Designing a Nanobody Against a Herpetosiphon DUF4878 Protein

The target, a DUF4878 domain-containing protein from Herpetosiphon: MRFKQLLIGCLLLTLTACGGDDTAPVNQVKAFVAATEERNVDRMIALMVPDMRRDAGWQLRQVMPRIQSIDYQDDQYTLEKIDDGRAYVQVNGILVAQMTDGQTVEYPANQLVELIEQDDGTWLVANSGFEIPNQP

The starting nanobody: QVQLVETGGGLVQAGGSLRLSCAASGNTSSVLSMGWFRQAPGKQRELVAAIISGGITSYADSVKGRFTISRDNTKGSVYLQMNSLKPEDTAVYYCAASLGFLISPDADYWGRGTQVTVSS

The predicted pose of the binder on its target:
């Protein structure tokens, strides 16, 4: 089993994709989730495309002081597609926030995250692109 | 699907007040954040106020202390109380809703907009 998976990955000549590079958009989403759990606004912003940073920054700096802790539960990540410098990572799970007023709030983490590849090859969060299936 | 309808725009003298309302309908239980954007002629749309599920609010510096966003979770309505209005606040105001924690110009749902005009 492991040898077949390794051979397929390497034999496809996706050398930048062997190991961690094959999952770079997923790793960036995981880094963003980790920054969120740490409530580290500067790190969250650094993982976003520049166009988002101003509006995200002032929202996060006003929101995070009202939150005591954040924890992602049962989180799962699936790379759905990479197309023309854009990647789409499906996140599933539950974000559980303990508020400073003593309440617990659960946010669904069922989101399709869009990332854009930068000129230096890094991936930055561009939009959480909510594409809910058009089903009644 | 979520439908958003803004009301409450109009003409007001500088120093005056307006209250905008945004009625939300449809599958609103998945909406995590809502906000008010504005767009003046020839300018890009800008976020001025946001509110997330749980009631936490945030404001752009240009409106902080003058504008108040609030939400009626029972009705799913969002409001923007605008006090001490300036001619620079003249814009079309749009209500927006997102399935995500942050609201941005790529929000999932948008209203049609309501005109606010502040005369000097």

The site combines a helical face, including target W58, Q59, L60, Q62, V63 and R66, with strands and loops around target M99 to Q111 and N127 to E131. Numbering is sequential along each chain rather than by antibody convention, and residues belong to the nanobody unless marked as the target's.

All structures and outcomes here are computed rather than measured. Each variant is built on the baseline, the best design so far, and its edits are kept only if it outperforms that design.

1. What does L102D do in CDR3? Result: It is strongly disfavored by the calculation. L102 rests against target Q59 and L60, whereas with aspartate no reliable binding arrangement emerges. Burying a charge at this partly nonpolar spot is probably costly.

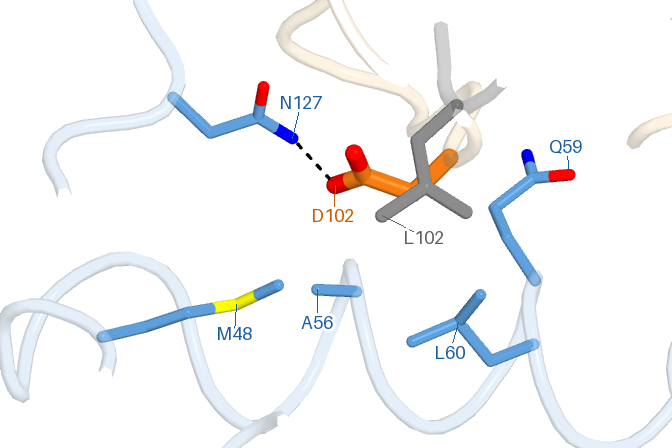
L102D, with the old side chain gray, the new one orange, and target residues including A56, Q59 and L60 blue. These views use one predicted model apiece and draw its polar contacts as dashes; the text goes by what most predictions agree on, which may be fewer bonds.

2. How does S53W/I56E fare in CDR2? Result: It ties with the baseline in silico. E56 forms a salt bridge with target R66, but the nanobody shifts, and position 53 trades its hold on target Y107 for target M64, I67 and I70. Gains and losses may cancel.

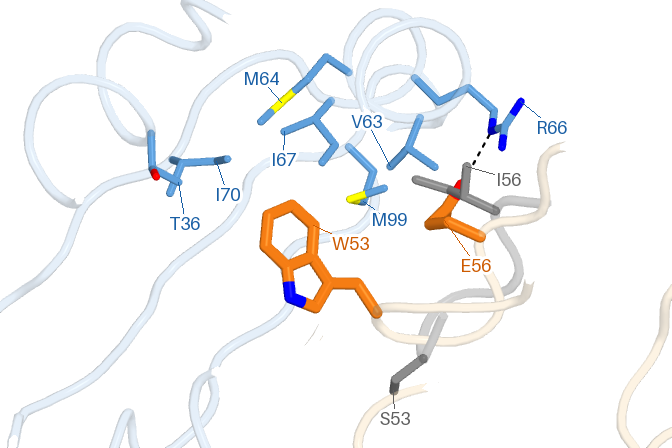
S53W/I56E beside target V63, M64, R66, I67, I70 and M99.

3. What follows from G100D/Y109F in CDR3? Result: The modelled interaction gets much weaker. Both original residues only graze the target. D100 gains a hydrogen bond to target S128, F109 finds no lasting partner, and the nanobody moves, separating S53 from target Y107. Glycine's small size may matter, though neither edit is tested alone.

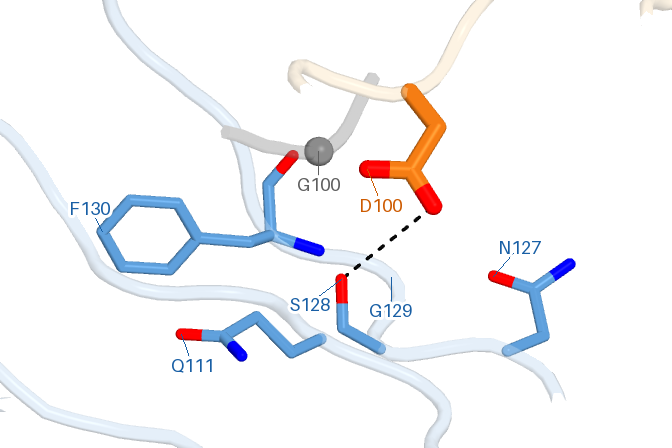
G100D with target Q111 and N127 through F130.

4. What about S53Y in CDR2? Result: The calculation has no real preference. Like serine, tyrosine lies against target Y107 and bonds to it through the backbone, which needs no particular side chain. The ring finds no new partner, and F101 loses target V63.

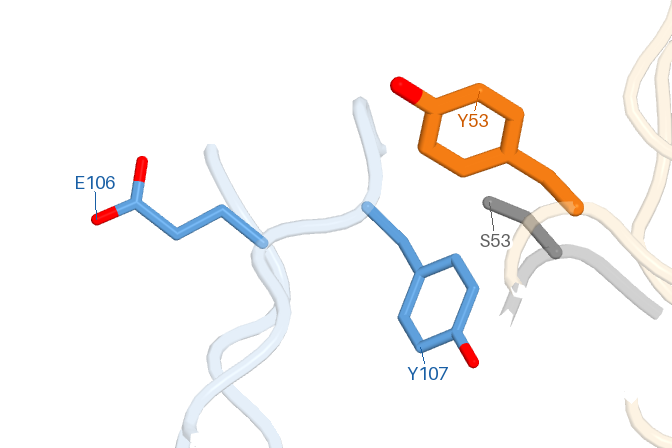
S53Y near target E106 and Y107.

5. Does moving a methyl branch, as I56L does in CDR2, matter? Result: The variant outperforms in silico and becomes the baseline. Leucine keeps target V63, R66 and M99 and also reaches target I67, although F101 loses target V63. Its shape seems to suit this largely hydrophobic patch better.

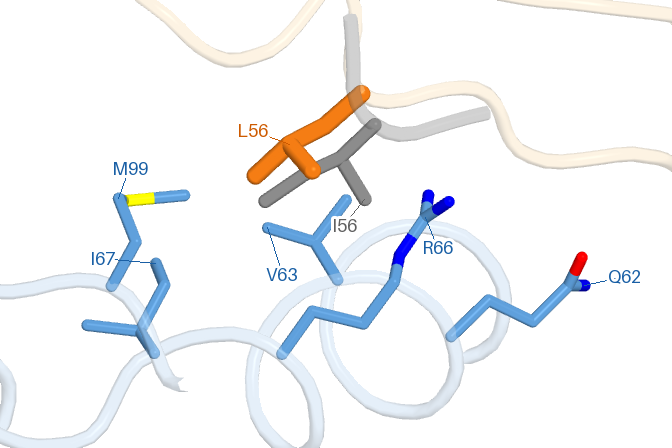
I56L among target Q62, V63, R66, I67 and M99.

6. What does the larger ring of Y109W do in CDR3? Result: The modelled interaction is essentially unchanged. Tyrosine only brushes target E131 and tryptophan makes no consistent contact, so little seems at stake in this pose. Elsewhere, L32 meets target Y107.

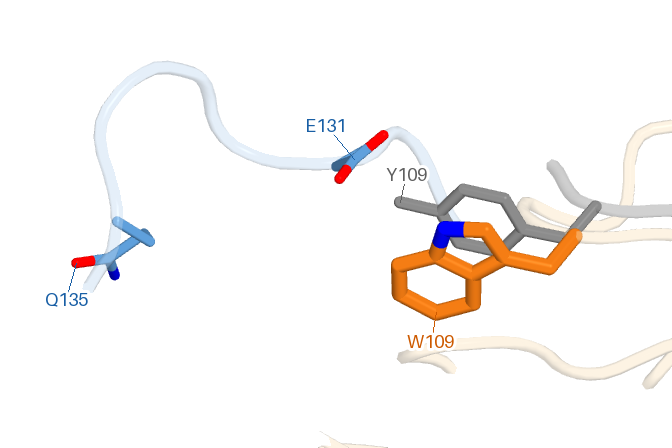
Y109W with target E131 and Q135.

7. How does CDR2 respond to S53G/G55R? Result: The pair is favored by the calculation and joins I56L in the baseline. Position 53 gives up its backbone hydrogen bond to target Y107, while L32 gains contact there. Position 55, previously unengaged, now hydrogen-bonds to target Q103 and, through its backbone, to target R66. Arginine's reach and glycine's flexibility could both contribute.

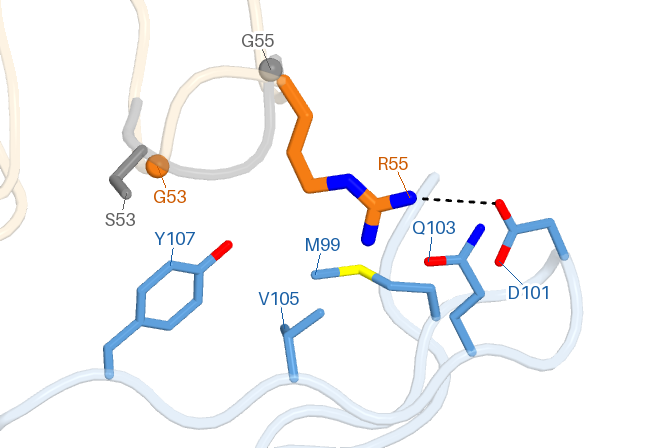
S53G/G55R alongside target M99, D101, Q103, V105 and Y107.

8. What happens with G53I/F101K, spanning CDR2 and CDR3? Result: It underperforms in silico. I53 meets target V105, while position 101 leaves target L60 to bond with the backbone of target N127. In the shifted pose, L102 loses target Q59 and D106 loses its bond to target N127. Replacing a hydrophobic ring with a charge is a plausible cause, though G53I may share responsibility.

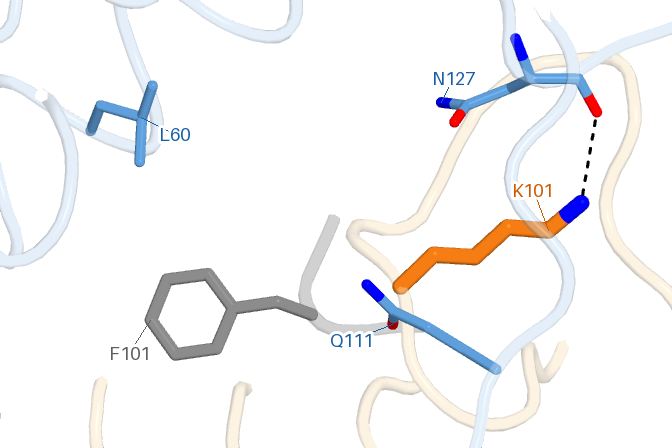
F101K with target L60, Q111 and N127.

9. And if I52V shortens a CDR2 side chain? Result: The calculation rates it about level. Both residues touch target V63, so the extra carbon appears dispensable.

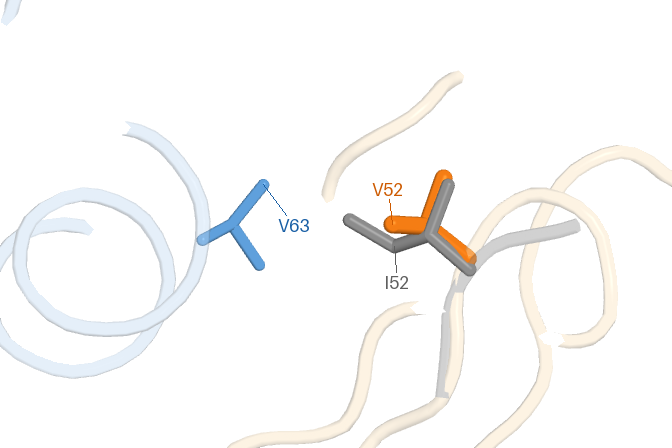
I52V next to target V63.

10. Where does Y109S in CDR3 lead? Result: The modelled interaction gets weaker. In this baseline, Y109 lies against target E131 and hydrogen-bonds to it. Serine does neither, D108 lets go of target F130, and D106 loses its bond to target N127. Since tryptophan is tolerated on an earlier baseline, a large ring may help support this stretch of loop.

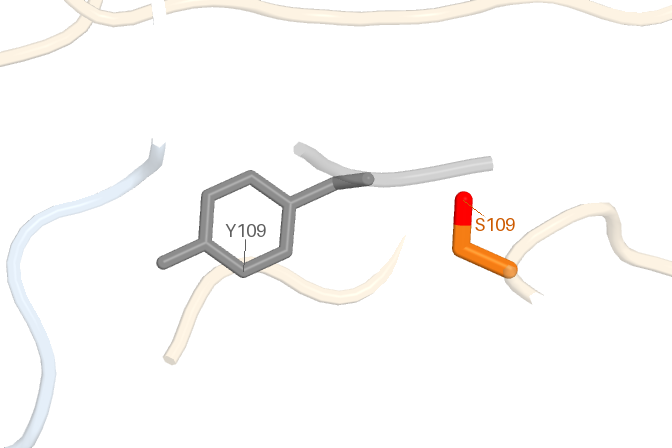
Y109S, with the old nanobody laid onto the new pose and no target residue near enough to draw.

11. What comes of removing a CDR2 hydroxyl with S58A? Result: Performance in silico stays about the same. Alanine sits against target W58, Q59 and Q62 just as serine does, suggesting that the hydroxyl adds little.

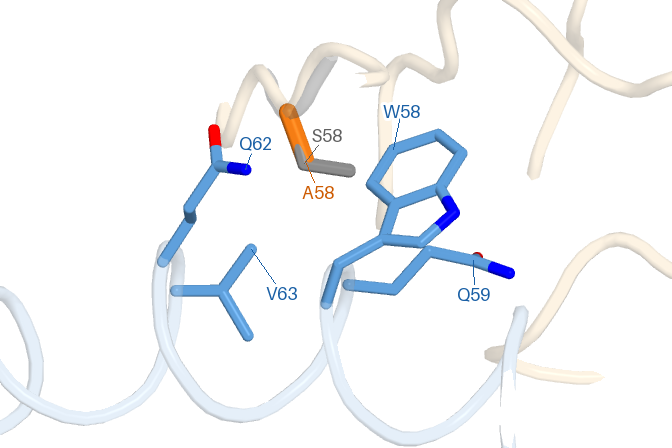
S58A beside target W58, Q59, Q62 and V63.

12. How does S58Q/L102V, in CDR2 and CDR3, compare? Result: It underperforms by a wide margin in silico. Q58 bonds to the backbone of target Q59, and V102 keeps target L60 but exchanges target Q59 for target A56. The nanobody shifts, parting L47 from target D55 and A50 from target Q59. Extra bulk at 58, shorter reach at 102, or both may be responsible.

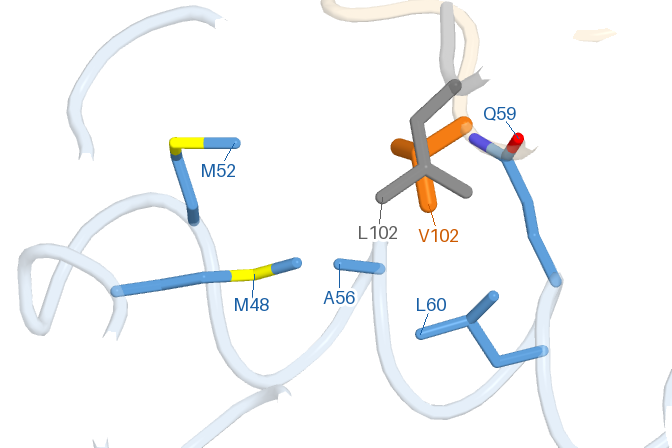
L102V among target M48, M52, A56, Q59 and L60.

13. What does R55T/S58N bring to CDR2? Result: The calculation strongly disfavors it. T55 touches target V105 but lacks arginine's hydrogen bonds, and N58 slides from target W58 and Q59 toward target V63. L47 and A50 lose the same helix contacts as before, and Y59 loses its backbone bond to target Q62. Either edit could be unseating the nanobody.

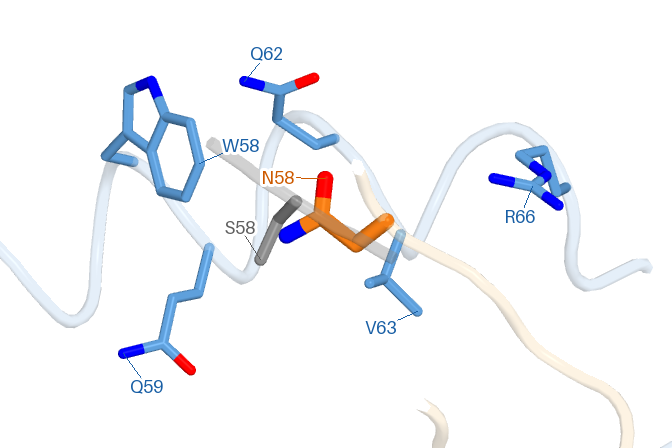
S58N with target W58, Q59, Q62, V63 and R66.

14. What if A50Q/G100N adds amides to CDR2 and CDR3? Result: The modelled interaction weakens. Q50 adds a hydrogen bond to alanine's partner, target Q59, and N100 bonds to target Q111 and S128, which glycine only skims. Yet L47 loses target D55, and Y109 its bond to target E131. The new bonds may not repay the cost of shedding water and making room.

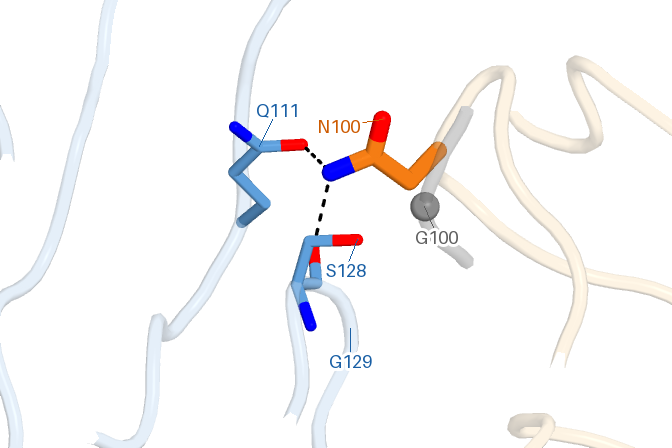
G100N near target Q111, S128 and G129.

15. What is the effect of P105R in CDR3? Result: The calculation is indifferent. Proline grazes target D55 and arginine grazes target D51, suggesting a peripheral position. L99 loses target G129 and D108 its bond to target F130, without evident cost.

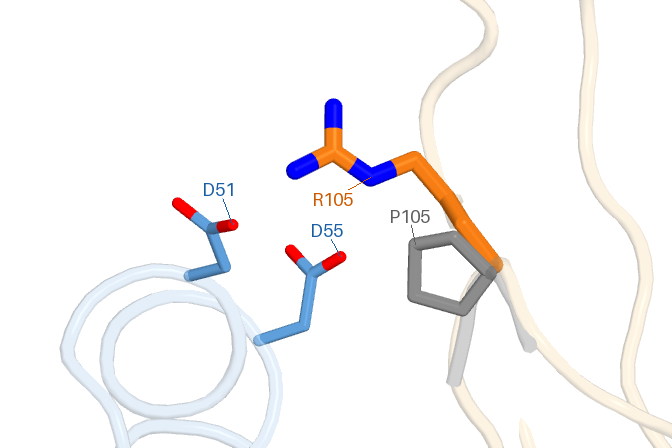
P105R with target D51 and D55.

16. How does R55P/S58V play out in CDR2? Result: The modelled interaction becomes far weaker. P55 forfeits the bonds to target R66 and Q103, consistent with proline having no hydrogen-bond donor. V58 keeps serine's partners, but L47, A50 and L56 lose target D55, Q59 and I67, respectively. Proline's rigidity and valine's branching may both interfere.

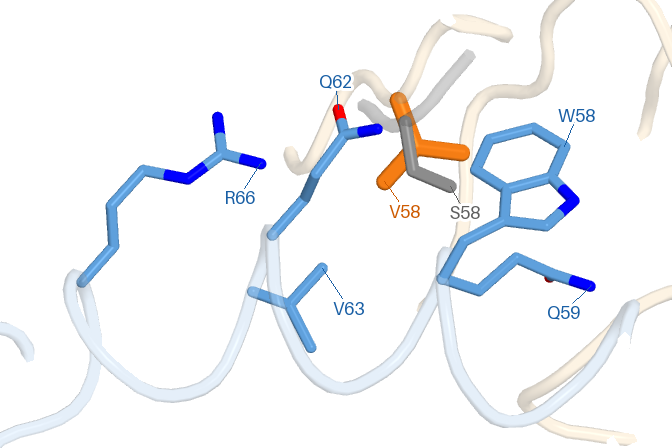
S58V beside target W58, Q59, Q62, V63 and R66.

17. What does G100M do in CDR3? Result: It is disfavored by the calculation. Methionine presses against target Q111 and S128 where glycine hardly reaches, but L99, D106 and D108 lose contacts along target N127 to F130. As with the aspartate and asparagine variants, a side chain here seems to disturb the fit elsewhere.

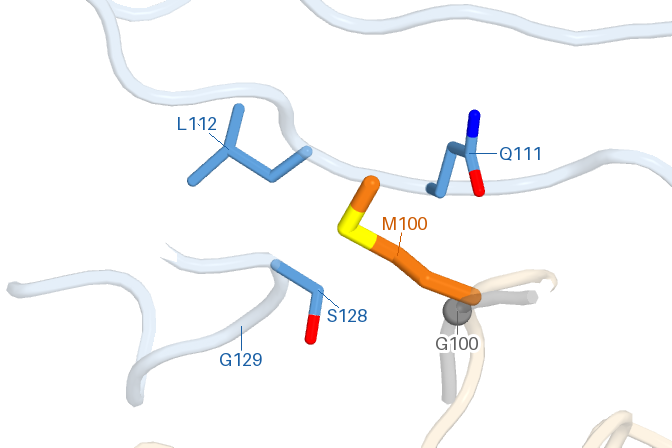
G100M among target Q111, L112, S128 and G129.

The best design carries S53G/G55R/I56L and far outperforms the start in silico, with a confidently predicted interface: QVQLVETGGGLVQAGGSLRLSCAASGNTSSVLSMGWFRQAPGKQRELVAAIIGGRLTSYADSVKGRFTISRDNTKGSVYLQMNSLKPEDTAVYYCAASLGFLISPDADYWGRGTQVTVSS

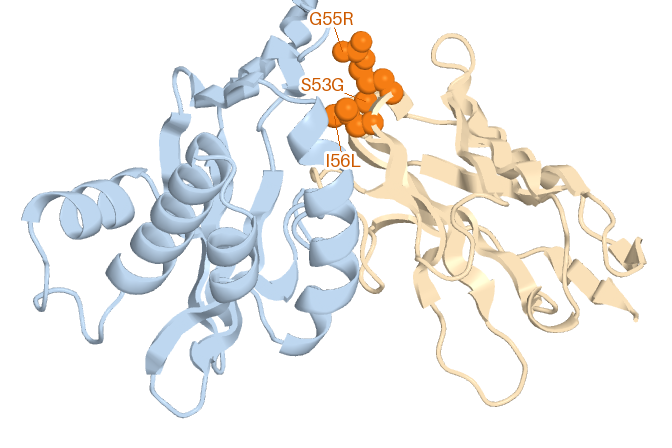
The whole final complex, with the target pale blue, the nanobody pale orange and the S53G/G55R/I56L changes as orange spheres.

So what does this target want from a binder? In CDR2, the predictions favor leucine at 56, against target V63, R66, I67 and M99, and arginine at 55, reaching target Q103, paired with glycine at 53. Along the target helix, they favor small residues at 50 and 58, with L47 against target D55, W58 and Q59, and the backbones of Y59 and I103 bonded to target Q62 and Q59.

In CDR3, they favor hydrophobic F101 and L102 over target L60, glycine at 100 and an aromatic residue at 109, with D106 and D108 lying along target N127 to F130.

The predictions argue against aspartate at 102, a side chain at 100 and serine at 109. Less certainly, because the evidence comes from paired edits, they also discourage lysine at 101, threonine or proline at 55, and residues larger than serine at 58. Added hydrogen bonds tend to bring no predicted gain when the surrounding fit is disturbed.